This site asks a binder to handle several kinds of chemistry at once. A helix and a neighboring strand present hydrophobic side chains and exposed backbone, with acidic residues on one part of the surface and basic residues on another. The target is a polymerase nucleotidyl transferase domain-containing protein from Candidatus Marsarchaeota, possibly just one domain of it, and the binder is a nanobody.

Target sequence: MVKAKSAIESQKRMAEVAKQIVEKVSEHFPIIEVRVFGSRARGDYLDTSDLDLIFVFEKLDAPKIELVQKISRFIKGNVDFLVMQKDEAQNSALVKSSKLLWDKQKGFDLTVFEC

Starting nanobody: QVQLQESGGGLVQAGGSLRLSCAASGFTISNQGMGWYRQAPGKEREFVAAINSGGETEYADSVKGRFTISRDNAKNTVYLQMNSLKPEDTAVYYCAALHLLRGIYRKYWGQGTQVTVSS

The two are predicted to dock like this:
Amino acid sequence: MVKAKSAIESQKRMAEVAKQIVEKVSEHFPIIEVRVFGSRARGDYLDTSDLDLIFVFEKLDAPKIELVQKISRFIKGNVDFLVMQKDEAQNSALVKSSKLLWDKQKGFDLTVFEC
Amino acid sequence: QVQLQESGGGLVQAGGSLRLSCAASGFTISNQGMGWYRQAPGKEREFVAAINSGGETEYADSVKGRFTISRDNAKNTVYLQMNSLKPEDTAVYYCAALHLLRGIYRKYWGQGTQVTVSS
Repeated sequence: MVKAKSAIESQKRMAEVAKQIVEKVSEHFPIIEVRVFGSRARGDYLDTSDLDLIFVFEKLDAPKIELVQKISRFIKGNVDFLVMQKDEAQNSALVKSSKLLWDKQKGFDLTVFEC
Repeated sequence: QVQLQESGGGLVQAGGSLRLSCAASGFTISNQGMGWYRQAPGKEREFVAAINSGGETEYADSVKGRFTISRDNAKNTVYLQMNSLKPEDTAVYYCAALHLLRGIYRKYWGQGTQVTVSS
């Protein structure tokens, strides 16, 4: 499928936005991976599409709402997100349709944005 | 449809006070986390204050004791009372809402209101 020029350029901007967010969040929180879901993970995005992120923790050491509130402090744009524990992520249909963006051991895989 | 509109900014002398308001439309703030952020020229936007739906508050160290966040759910409005203002408080102040829909969180931002503190 051929995407409009504006949508392809928006995808490149979203990759940079995502990288900045993950860098800041991983500095302050013990996340083990970040995944992209929604239209940008599927490759059917538009230039107005949101960036959709899942922050995965090995174990939640605080209530999920508290972690979400603190993570949100590093989010400055049109970004949807949620927080999961690893065992929750392993059983999630949303995670199964998502793509890996960042892993604590491997770092970034920005190819998720190259479609 | 979700909109946040800040007001109450302006020019004030050091040591003075201002009260910012953030009127929300397109959703009801009563079940939302609300907050204030600020961005000075050439700096990253930074957290100032937050208030959750239960009324619990949190503040950045730089404003603690001087600023007070509050909410009026009947008016669908959040406030930031700023006392003992300093020139370093000069910034554009943004209201933000953390909205939950179907298990997914979205942060919404207002347009900002300028606060300038002169020495």

Residues are numbered sequentially along each chain, not by an antibody scheme. All structures and binding effects are computed rather than measured, and may be mistaken. Each mutant is compared with the reference, the best design up to that point.

## G33→Y

Binder G33, in CDR1, makes no steady target contact. For G33→Y, predicted binding is higher, and the mutant becomes the reference. Y33 rests against target Q69, probably filling space that glycine leaves empty.

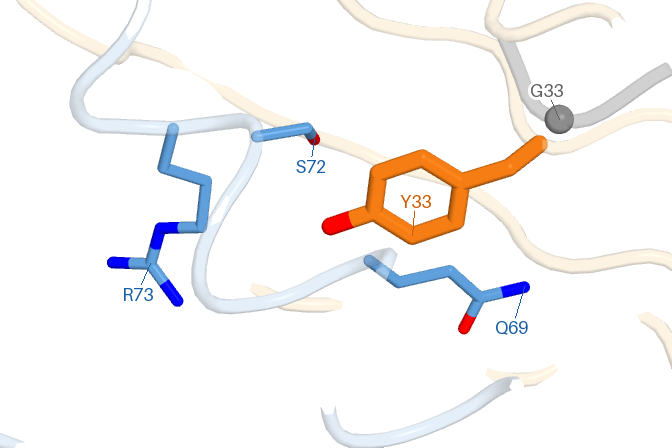
G33→Y near target Q69, S72 and R73, with the old residue gray, the new orange and the target blue. In every panel, a dashed line is a polar contact in that particular model; some don't hold up in repeat predictions, and the text doesn't count them.

## Y33→N

A small amide replaces the ring lying against target Q69. The predicted effect on binding is unfavorable, so Y33 stays. N33 still touches Q69 and hydrogen-bonds to it, while binder K107 gains a hydrogen bond to target S72. The ring's broad surface seems worth more than these polar contacts.

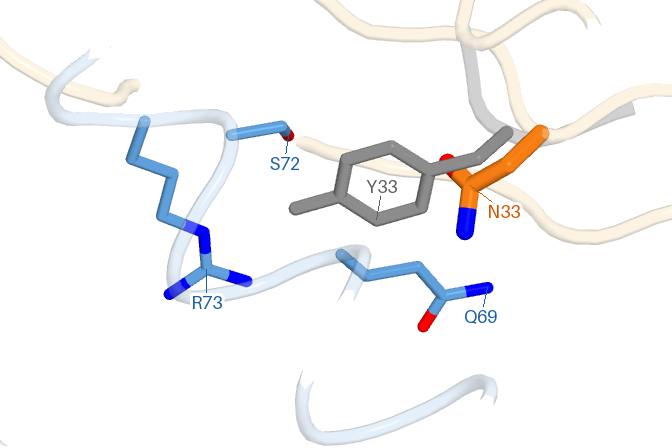
Y33→N beside target Q69, S72 and R73.

## R106→K

Binder R106, in CDR3, forms salt bridges with target D50 and D80. For R106→K, modelled affinity holds steady, and the reference keeps arginine. Lysine preserves both bridges and the packing against D80, suggesting that either positive side chain serves.

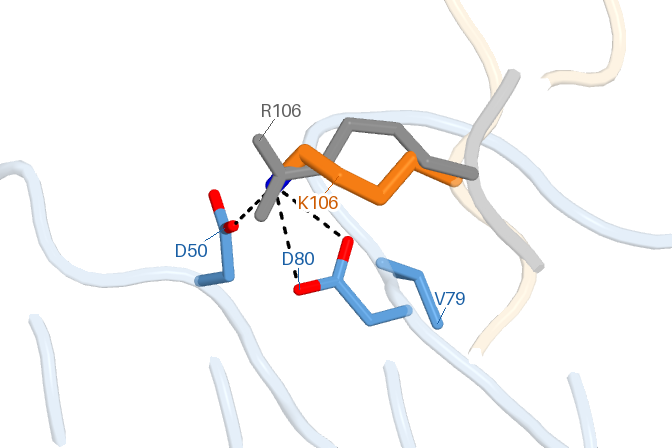
R106→K with target D50, V79 and D80.

## Y105→K

Binder Y105, in CDR3, lies against target I65, V68 and F81 and shares a backbone hydrogen bond with F81. With lysine, predicted binding is far lower, so Y105 remains. No reliable pose emerges, but a charged group plausibly suits this hydrophobic patch poorly.

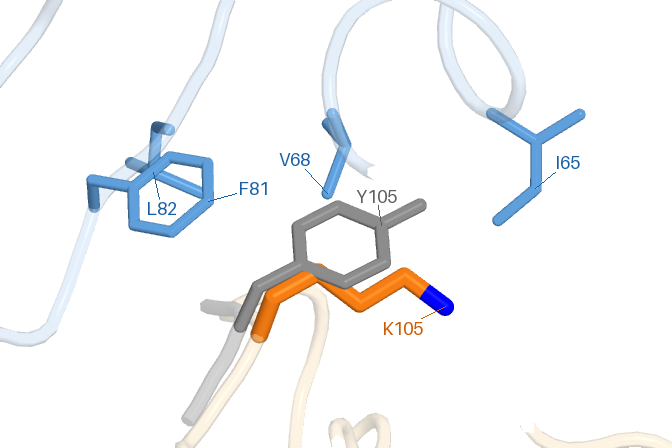
Y105→K with target I65, V68, F81 and L82.

## E58→R

This mutation reverses the charge of a CDR2 residue that pairs with target R73. The computed effect is neutral, and E58 is retained.

The nanobody shifts, leaving R58 just grazing target Q69. Binder F47, L98 and R106 lose their packing against target R73, S72 and D80, respectively, and binder R45 approaches the like charge of target K76. Meanwhile, R106 gains contact with target N78 and a hydrogen bond to the V79 backbone, which may offset the losses.

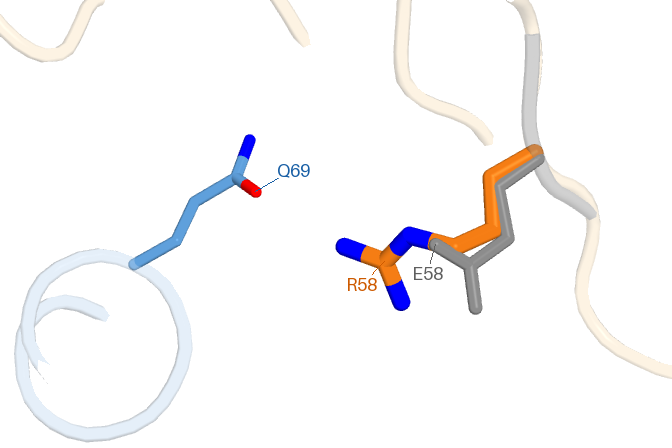
E58→R near target Q69, with the old binder superimposed on the new pose.

## Y105→R

Arginine replaces the tyrosine covering target I65, V68 and F81. Predicted affinity declines sharply, leaving the reference unchanged. The pose is uncertain, but even arginine's flat charged group appears a poor substitute for an aromatic ring.

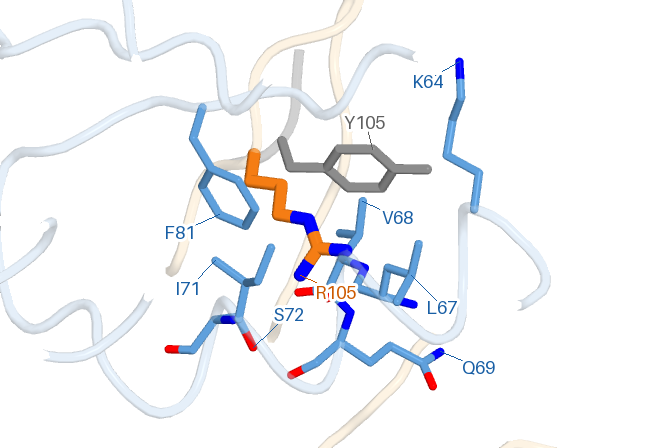
Y105→R overlaid on the reference pose, near target V68, S72 and F81.

## Y105→L

Leucine takes the place of the same ring against target I65, V68 and F81. Expected binding is far lower, and tyrosine stays. This mutant cannot be placed confidently either. Hydrophobicity alone seems insufficient, perhaps because leucine lacks the ring's reach and flat face.

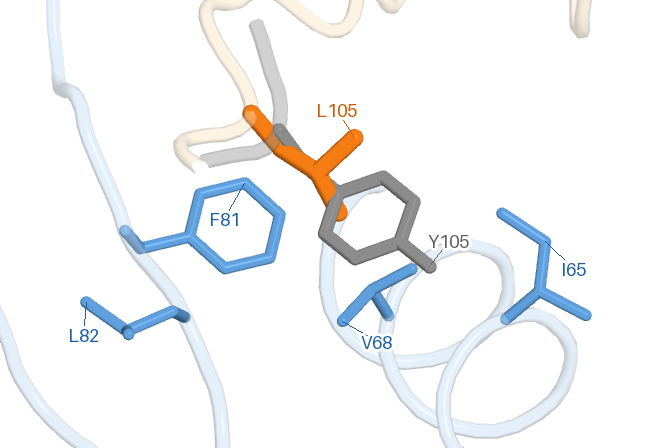
Y105→L with target I65, V68, F81 and L82.

## H99→G

Binder H99, in CDR3, has no persistent contact with the target. The prediction for H99→G is favorable, and G99 joins Y33 in the reference. Glycine makes no steady contact either, so contacts do not explain the gain. It might let the loop settle with less strain.

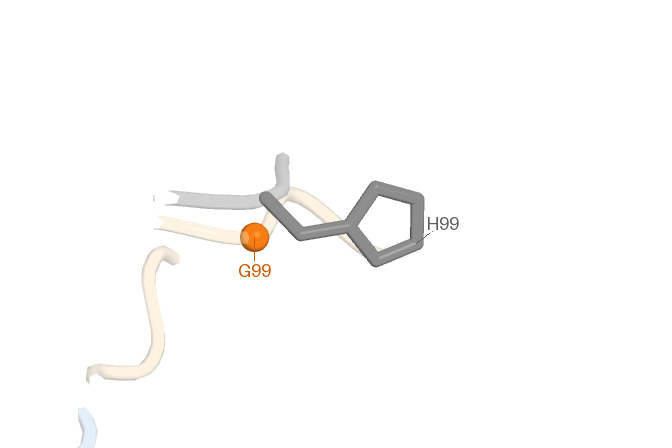
H99→G, with no target residue close enough to draw.

## E58→D

In this reference, binder E58 forms salt bridges with target K70 and R73. With the shorter aspartate, computed affinity holds steady, so E58 stays. D58 keeps only the R73 bridge, and binder Y37 loses its packing against R73. New hydrogen bonds may compensate, running from binder Y33, Y37 and K107 to the target backbone at Q69, S72 and I75, respectively.

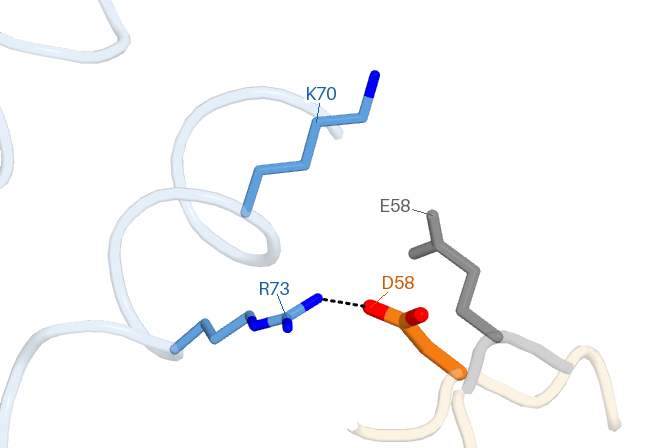
E58→D beside target K70 and R73.

## E58→R alongside G99

The charge reversal now replaces a glutamate paired with both target K70 and R73. Predicted binding is far lower, and the mutant is dropped. R58 sits near R73, where repulsion is likely. The earlier arginine mutant may have escaped this by shifting its pose, so tolerance in one background need not transfer to another.

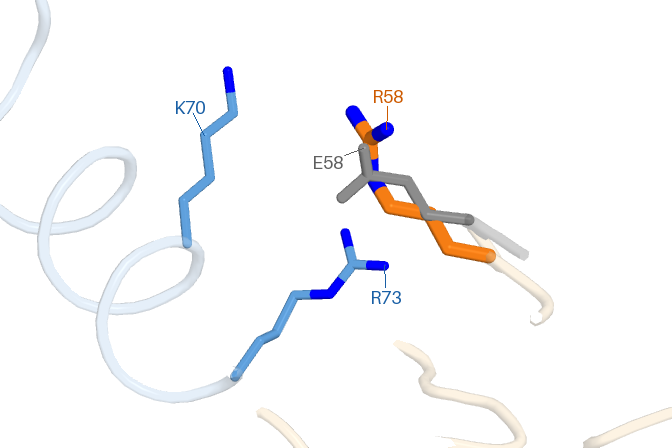
E58→R beside target K70 and R73.

## R106→Y

A neutral ring replaces the arginine bridging target D50 and D80. The modelled effect is strongly unfavorable, so R106 remains. There is no dependable pose to inspect, but since lysine is tolerated, loss of the positive charge is the likely cause.

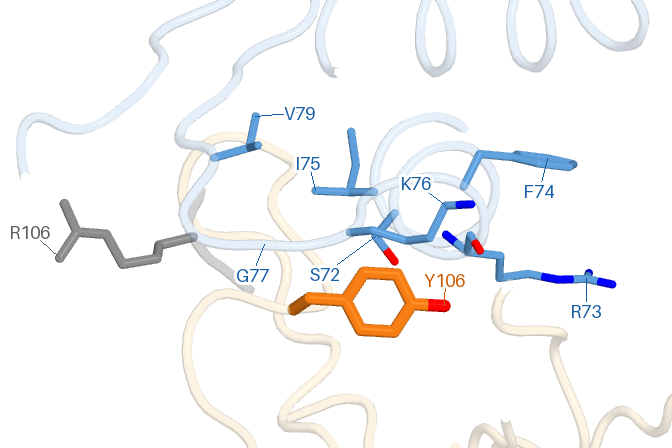
R106→Y overlaid on the reference pose, near target S72 through G77 and V79.

## I104→V

Binder I104, in CDR3, sits against target F37 and D80. For I104→V, expected affinity is about the same, and isoleucine is kept. Valine retains both contacts and also touches target F81 and L82, suggesting that either branched hydrophobic residue fits.

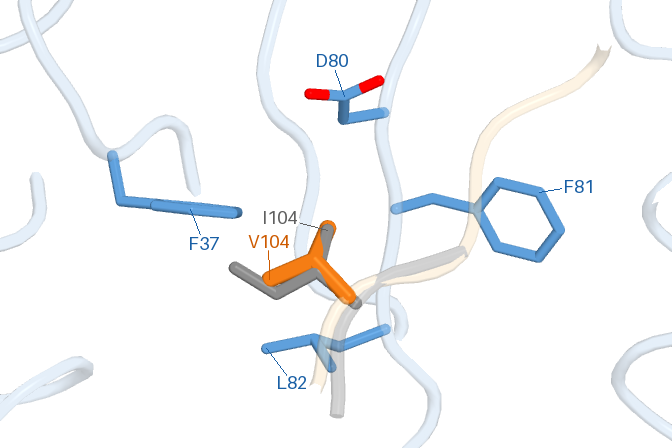
I104→V among target F37, D80, F81 and L82.

## L98→Y

Binder L98, in CDR3, nestles against target Q69, S72 and F81. With tyrosine, computed binding is much lower, so leucine stays. No trustworthy pose results. The larger, rigid ring may overfill the space where the target's helix meets its strand.

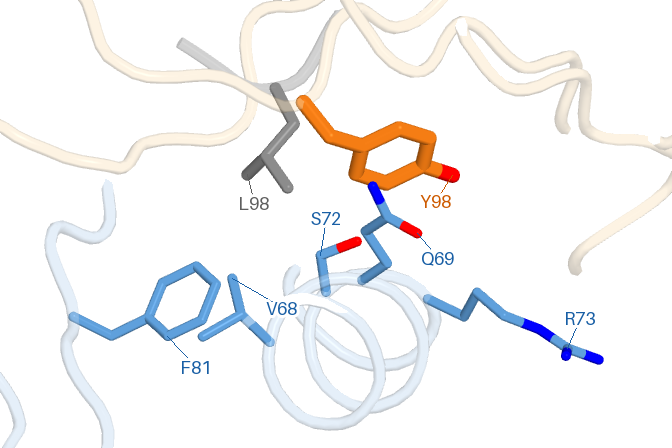
L98→Y overlaid on the reference pose, near target V68, Q69, S72 and F81.

## R106→P

Proline replaces the binder's partner for target D50 and D80. The predicted effect is highly unfavorable, and R106 is retained. The binding mode is unresolved. Proline removes the charge and may also distort the backbone beside binder Y105, which hydrogen-bonds to the target strand.

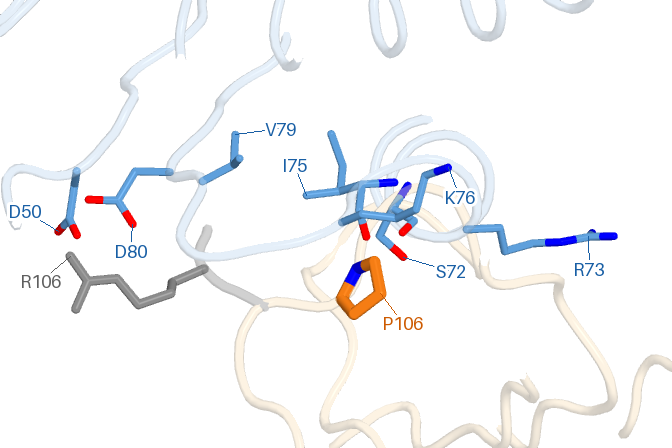
R106→P overlaid on the reference pose, with target residues including D50, V79 and D80.

## Y105→W

Tryptophan replaces the tyrosine resting on target I65, V68 and F81. Modelled binding is steady, and the reference keeps Y105. W105 preserves all three contacts and the backbone hydrogen bond with F81, while binder I104 gains contact with target L82. Set beside the lysine, arginine and leucine mutants, this suggests that the patch prefers an aromatic face and has room for a larger one.

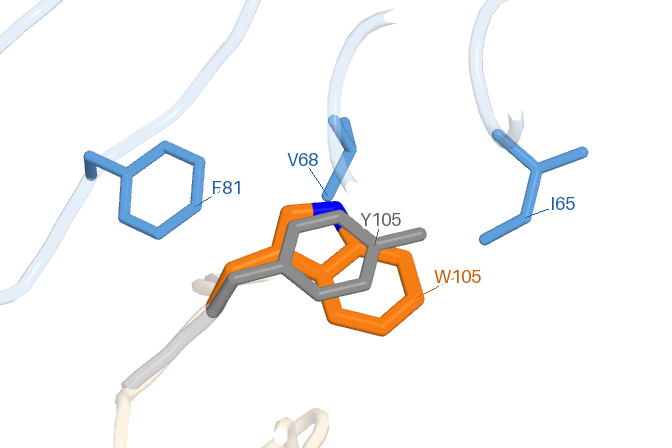
Y105→W with target I65, V68 and F81.

## K107→L

Binder K107, in CDR3, hydrogen-bonds to the backbone of target S72. For K107→L, predicted affinity improves greatly, and the mutant becomes the reference.

L107 packs against target I75, while binder Y37 now bonds to the S72 backbone. Binder Y33 gains contact with S72 as L98 loses it, and binder S53 hydrogen-bonds to target Q69. The likely benefit is added hydrophobic contact without leaving that backbone unpartnered.

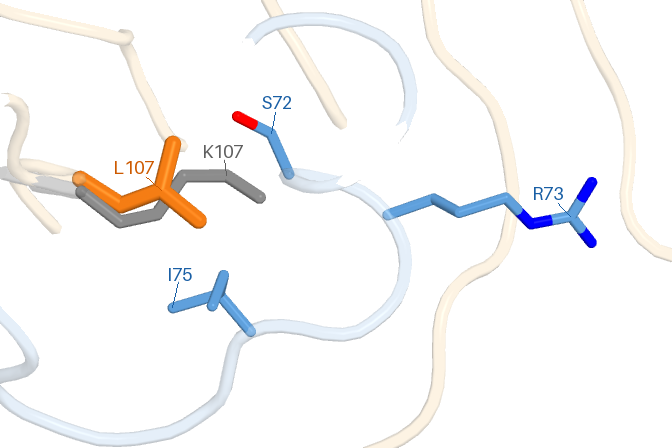
K107→L beside target S72, R73 and I75.

## What this target wants

The best-ranked design carries G33→Y + H99→G + K107→L. It is predicted to bind far better than the start, with a confidently modelled interface.

Final nanobody: QVQLQESGGGLVQAGGSLRLSCAASGFTISNQYMGWYRQAPGKEREFVAAINSGGETEYADSVKGRFTISRDNAKNTVYLQMNSLKPEDTAVYYCAALGLLRGIYRLYWGQGTQVTVSS

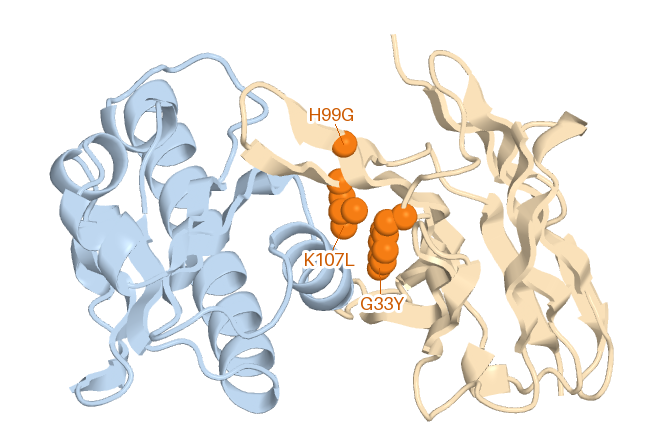
The final complex, with the target pale blue, the binder pale orange and side chains that differ from the start as orange spheres.

The predictions favor an interface centered on the binder's CDR3. Position 105 needs an aromatic ring against target I65, V68 and F81, and position 106 needs arginine or lysine for target D50 and D80. Around them, the binder does best with leucine at 98 and 107, isoleucine or valine at 104, and glycine at 99.

Outside that loop, they favor tyrosine at 33 against target Q69, and an acid is the safer choice at 58, facing target R73. Binder framework residues Y37, E44, F47 and W109 also make contacts, but their preferences are untested. The predictions argue against lysine, arginine or leucine at 105, losing the charge at 106, a bulky ring at 98, and a positive charge held close to target R73.